Editing a nanobody against a LysR family regulator

The target is a bacterial LysR family transcriptional regulator.

Target sequence: MSARKTSVKSTAAQCRVRGQVWIEGPHGALLGNGRVELLEQVRAEGSITAAARAMGMSYRHAWELIDSMNRQPDGPLVLKSAGGRGGGGAHLTPAGERAIAVFHELNTAFQEFVDQRTQMLSLTPDTNREVEK

Starting nanobody, numbered sequentially along the chain: QVQLVESGGGLVQAGGSLRLSCAASGITFSFYDMAWYRQDPGKQRALVARIEYHGATYYDDSVKGRFTISRDNAKNTVHLQMNSLKPEDTAVYYCNAYSQWRNEEYWGQGTQVTVSS

A model of the two together, with the target as the first chain:
Amino acid sequence: MSARKTSVKSTAAQCRVRGQVWIEGPHGALLGNGRVELLEQVRAEGSITAAARAMGMSYRHAWELIDSMNRQPDGPLVLKSAGGRGGGGAHLTPAGERAIAVFHELNTAFQEFVDQRTQMLSLTPDTNREVEK
Amino acid sequence: QVQLVESGGGLVQAGGSLRLSCAASGITFSFYDMAWYRQDPGKQRALVARIEYHGATYYDDSVKGRFTISRDNAKNTVHLQMNSLKPEDTAVYYCNAYSQWRNEEYWGQGTQVTVSS
Repeated sequence: MSARKTSVKSTAAQCRVRGQVWIEGPHGALLGNGRVELLEQVRAEGSITAAARAMGMSYRHAWELIDSMNRQPDGPLVLKSAGGRGGGGAHLTPAGERAIAVFHELNTAFQEFVDQRTQMLSLTPDTNREVEK
Repeated sequence: QVQLVESGGGLVQAGGSLRLSCAASGITFSFYDMAWYRQDPGKQRALVARIEYHGATYYDDSVKGRFTISRDNAKNTVHLQMNSLKPEDTAVYYCNAYSQWRNEEYWGQGTQVTVSS
């Protein structure tokens, strides 16, 4: 059920530019919105299991995404916390922290561009006068 | 079911202030970018301000320095502090939630802001 069934025009369609950006590596997608959010959840939760649960994905899928990211030339982004304070957990490497920062900077700039193009969007000319052509 | 409930709109004199609030339920709030849009009669909704899930903010040029967007993930709320209001700020303001990775978007029902001369 929606927040409230609004009258006719409050949910009217609007024209907007939309888009998403991702970074490709040698083996396809390296970083994107979902993968970066998974890295952030690993940082916040301290484990791959908890991160997967927070995102509503299976542990196997989360592990496959992390493994894919870890096989990149810049070294692993996530390591198991062997011998660390949590024991049996996971944490980001410095490369993982840099990956998140790089993607955020890219995506924020991209979404600003998308917003600017939406503000400039003109799908029909002004027909106020007569141009009923 | 997802709900976005705006509050804080109303009538105010030019130069005054209002604080809009939007309470979200039915989503994992920390995954969503939150935004305020405005709609003038006969026009499409236009972005006023956005705060991304990780905290980055964006403002339309017409409101920079006067409006501030903020979020409280513990309370699942987003706010728009509107200072130095002008008659041209008069519009219906809508709360918006968008998750880029889930590709999910939700809208509130809107709250009227009216700024009189």

All structures and outcomes here come from prediction rather than measurement, and real binding may differ.

The first mutant carries Y98F, and its predicted binding is about the same as that of the starting design, which remains the current lead. The binder's Tyr98, in CDR3, rests against Arg18 in a target loop. Phenylalanine keeps that contact, so the tyrosine hydroxyl appears dispensable.

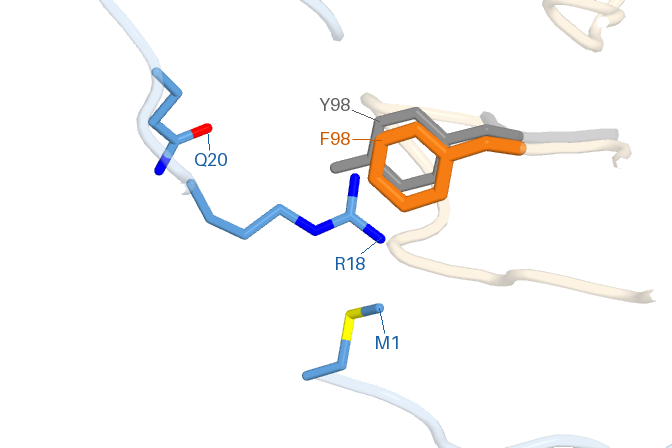
Y98F near target Met1, Arg18 and Gln20, with the old side chain gray, the new one orange and target residues blue. Each close-up shows one of several predicted models, with close polar atoms joined by dashes; only those that persist from model to model count as bonds in the text.

As a result of F31D, predicted affinity falls sharply. The binder's Phe31, in CDR1, lies against the target's helical residues Glu37, Gln41, Ala54 and Met55. With aspartate, no reliable bound arrangement emerges. Losing a broad nonpolar ring and placing a negative charge near the target's Glu37 could both contribute.

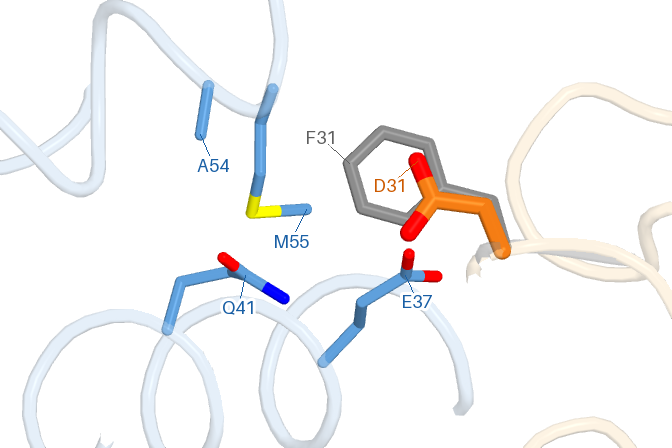
F31D laid onto the earlier pose, with target Glu37, Gln41, Ala54 and Met55.

The R50E form is predicted to perform far worse than the current lead. Arg50, in the binder's CDR2, makes a salt bridge with Asp115 on a target helix. Glutamate would turn that attraction into repulsion, and the mutant finds no convincing placement.

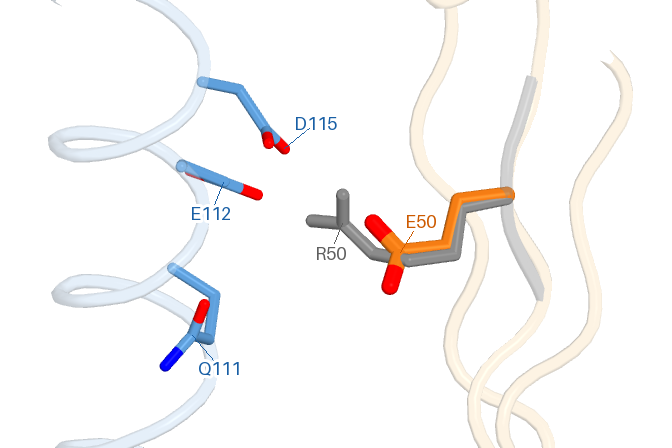
R50E laid onto the earlier pose, with target Gln111, Glu112 and Asp115.

The F31E mutant is expected to bind much less avidly than the current lead. Glutamate reaches farther than aspartate, but it too offers a charge where the binder's ring covered the target's Ala54 and Met55. Again the complex cannot be modelled with confidence.

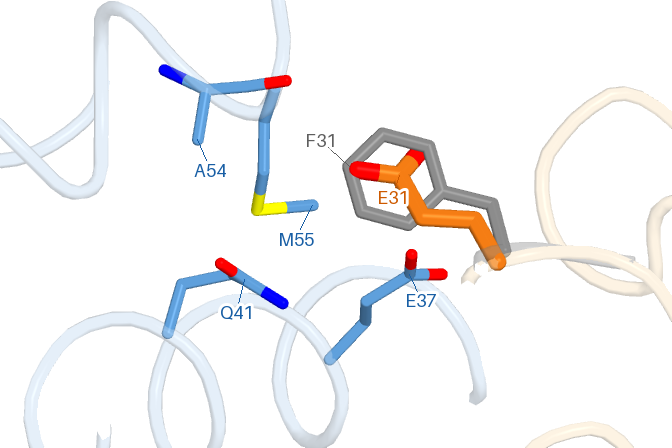
F31E laid onto the earlier pose, with target Glu37, Gln41, Ala54 and Met55.

If F31I is introduced, the computed verdict is a severe impairment. Isoleucine is nonpolar and uncharged, yet it also leaves the docking uncertain. Charge therefore cannot be the whole explanation at binder position 31. A flat aromatic ring probably fits this patch in a way that a shorter, branched side chain cannot.

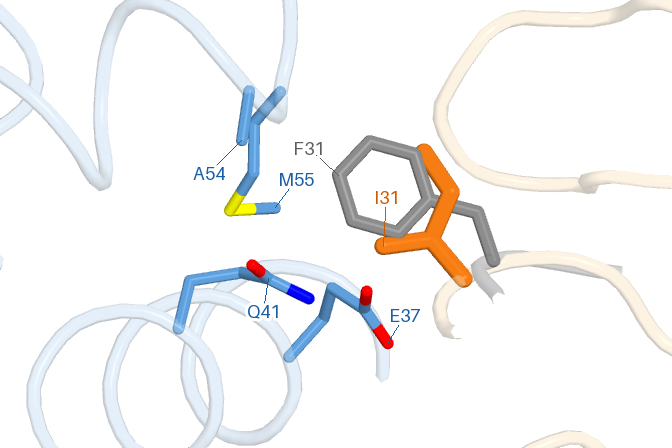
F31I with target Glu37, Gln41, Ala54 and Met55.

Q100L, in CDR3, strongly disfavors binding in the model. The binder's Gln100 hydrogen bonds through its backbone to target Gln20. It also hydrogen bonds to target Asn107 and Gln111 and touches Asn33. Leucine is of similar size but has no side-chain donor or acceptor, and no dependable pose is found. The amide seems to suit these polar neighbors.

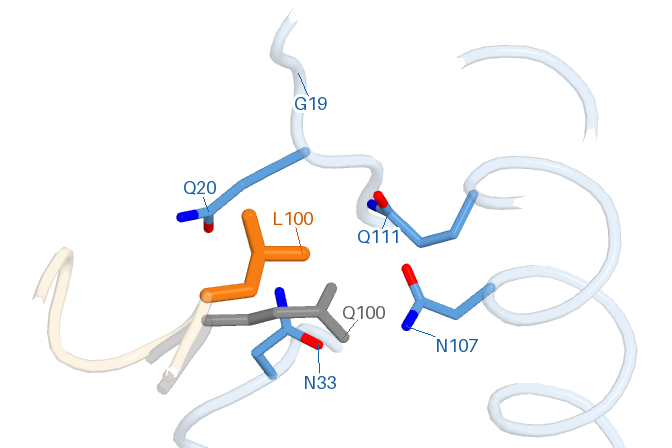
Q100L laid onto the earlier pose, with target Gly19, Gln20, Asn33, Asn107 and Gln111.

Predicted binding after Y98A is much weaker. Alanine removes the ring that lay against target Arg18, and the binder's placement becomes doubtful. The lost contact may matter in this particular design, although one substitution cannot establish a general need for a ring.

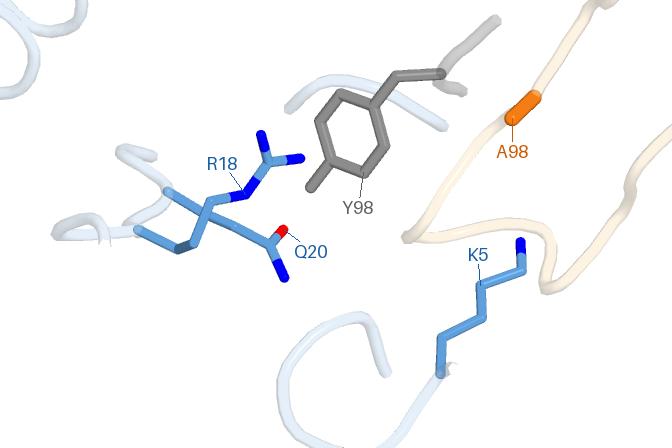
Y98A with target Lys5, Arg18 and Gln20.

With R50N, computed affinity drops steeply. Asparagine is neutral and too short to replace arginine's reach toward target Asp115, and the model settles on no trustworthy complex. Since both a neutral and an acidic replacement fare badly, losing the salt bridge is likely damaging even without added repulsion. The starting design is still the current lead.

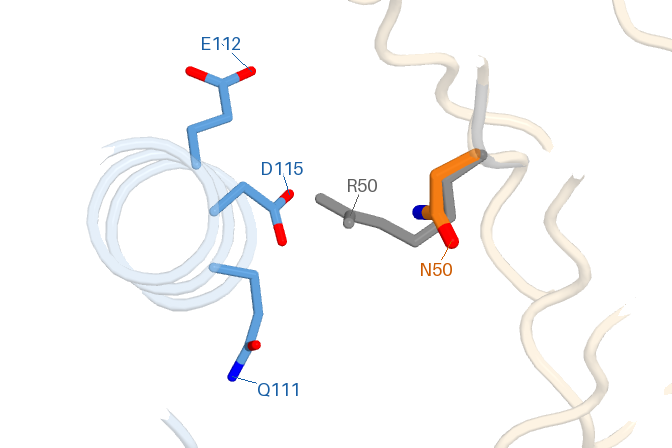
R50N laid onto the earlier pose, with target Gln111, Glu112 and Asp115.

Against the target, the W101L form is predicted to outperform the current lead, and it takes over that role. Trp101, in the binder's CDR3, touches target Asn33, Gly34, Met55 and Met57. Leucine keeps the contacts with Asn33 and Gly34 but leaves the methionines, and the pose shifts.

The binder's Arg102 trades a hydrogen bond to the backbone of target Met55 for a salt bridge with target Glu37. Binder Glu52 and Tyr53 gain close contact with target Thr108 and Glu37, respectively, while binder Phe31 loses Glu37 and binder Gln100 loses Asn33. A smaller side chain may let the nanobody seat itself more favorably, even though the edited residue touches less of the target.

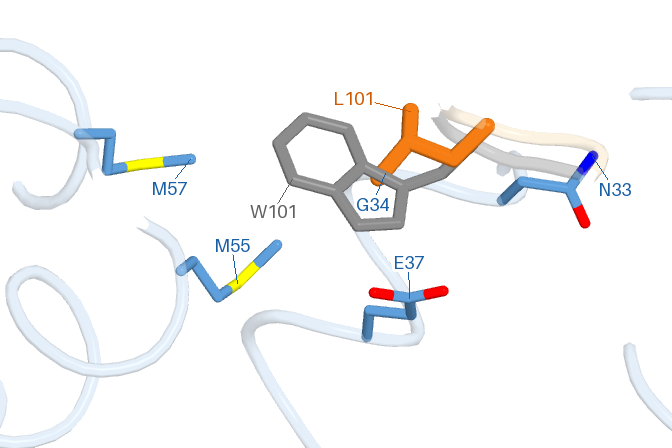
W101L with target Asn33, Gly34, Glu37, Met55 and Met57.

The Y53R mutant, built on W101L, should bind more avidly according to the prediction, and it becomes the current lead. Tyr53, in the binder's CDR2, lies against target Glu37 and Glu40 and hydrogen bonds to the latter. Arginine instead makes a salt bridge with Glu40, a natural match for this acidic stretch of helix. The pose moves again, restoring binder Phe31 to target Glu37 and bringing binder Leu4 against target Ala3. The gain could come from the new pairing, the repositioning or both.

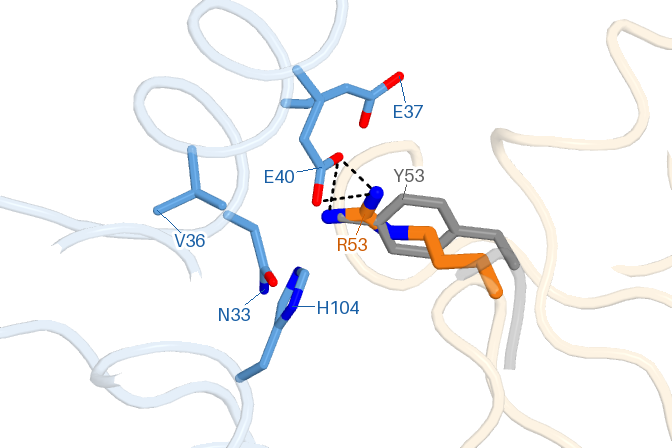
Y53R with target Asn33, Val36, Glu37, Glu40 and His104.

If E52M is added, the modelled result is a large improvement, and this mutant is carried forward as the current lead. Glu52, in the binder's CDR2, touches and hydrogen bonds to target Thr108. Methionine gives up the hydrogen bond and lies along both Thr108 and Gln111. As the pose adjusts, binder Tyr58 gains contact with target Thr108 and hydrogen bonds to the target's Gln111 backbone and Asp115. The contact between binder Leu4 and target Ala3 disappears.

Burying a carboxylate costs its favorable interactions with water, and this target helix already carries the acidic Glu112 and Asp115. A flexible, uncharged side chain plausibly fits more easily and lets the neighboring tyrosine settle in.

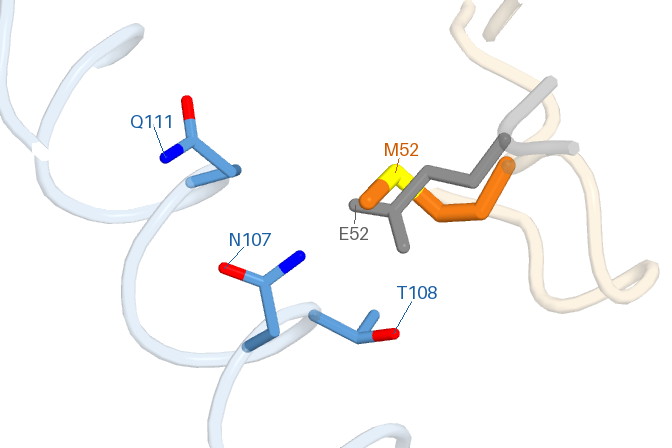
E52M with target Asn107, Thr108 and Gln111.

L101H has a roughly neutral influence on predicted binding, so leucine stays. Like leucine, histidine touches target Asn33 and Gly34, and it adds a hydrogen bond to Glu37. Meanwhile, binder Gln100 loses its hydrogen bonds to target Gln20, Asn107 and Gln111, forms others with Asn33 and the Gly19 backbone, and rests against Gln20. These gains and losses may cancel. Both residues are smaller than tryptophan, consistent with size mattering more than polarity at binder position 101.

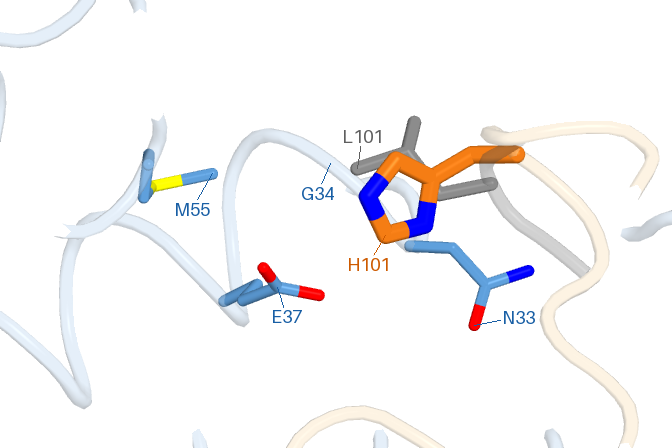
L101H with target Asn33, Gly34, Glu37 and Met55.

Computed binding after Y98G is about the same, and the current lead is kept. Glycine makes no lasting contact with the target, and in the shifted pose binder Glu105 loses its salt bridge with target Arg18. In exchange, binder Glu104 meets target Lys5, and the backbones of binder Glu105 and target Thr6 form a hydrogen bond.

Recall that alanine here was very costly in the starting design. Glycine's flexibility may permit a compensating arrangement, or the edits adopted since then may make the ring less necessary. These mutants cannot separate the two explanations.

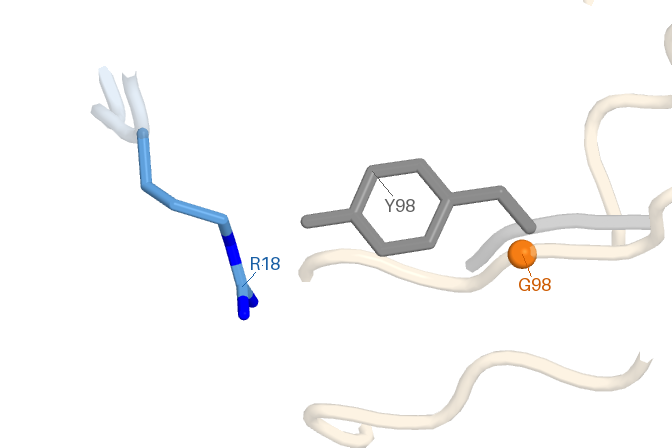
Y98G with target Arg18.

With R53H, predicted affinity holds, and arginine is retained. Histidine replaces the salt bridge to target Glu40 with a hydrogen bond to the same residue. A full positive charge thus seems unnecessary in this design. Tyrosine also hydrogen bonded to Glu40, so that contact alone does not explain the earlier gain.

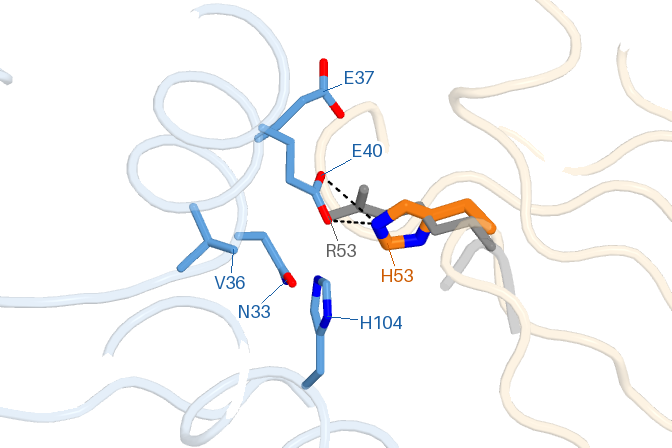
R53H with target Asn33, Val36, Glu37, Glu40 and His104.

The F31Y form is modelled as performing on a par with the current lead and is not adopted. Binder Phe31 now lies against target Glu37 and Gln41. Tyrosine instead hydrogen bonds to the backbone of target Ala54, while binder Leu101 gains contact with target Glu37. This fits a preference for an aromatic ring, although the nonaromatic replacements were tested only in the starting design.

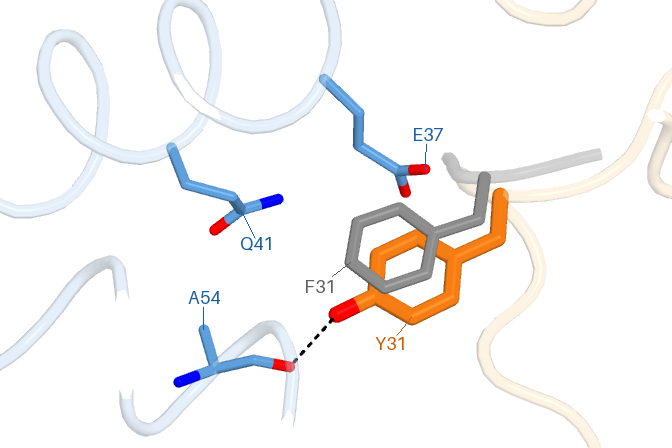
F31Y with target Glu37, Gln41 and Ala54.

The best design overall combines W101L, Y53R and E52M. It has a confidently modelled interface and is predicted to bind far better than the starting nanobody.

Final sequence: QVQLVESGGGLVQAGGSLRLSCAASGITFSFYDMAWYRQDPGKQRALVARIMRHGATYYDDSVKGRFTISRDNAKNTVHLQMNSLKPEDTAVYYCNAYSQLRNEEYWGQGTQVTVSS

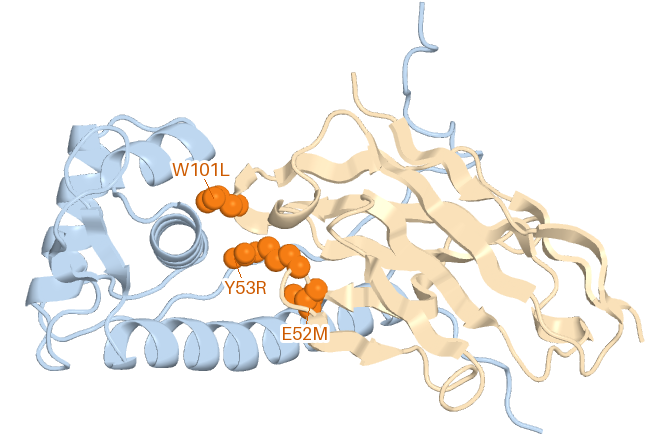
The final complex, with the target pale blue, the binder pale orange and the side chains that differ from the start as orange spheres.

The predictions favor a binder that meets this target's acidic helices with basic or hydrogen-bonding side chains. Binder Arg50 pairs with target Asp115, arginine or histidine at binder position 53 engages target Glu40, and binder Arg102 pairs with target Glu37. The target's basic Arg16 and Arg18 are met by binder Glu105, although positions 102 and 105 were never edited.

The models also favor an aromatic residue at binder position 31, glutamine at 100 among the target's polar amides, and methionine at 52 against target Thr108 and Gln111, with binder Tyr58 alongside. Position 101 does well with a medium-sized residue such as leucine or histidine. Position 98 accepts tyrosine or phenylalanine, and glycine in the improved design.

The choices predicted to be unfavorable are acids or isoleucine at binder position 31, glutamate or asparagine at 50, leucine at 100 and, at least in the starting design, alanine at 98. Glutamate at 52, tyrosine at 53 and the bulky tryptophan at 101 are also expected to serve less well than their replacements.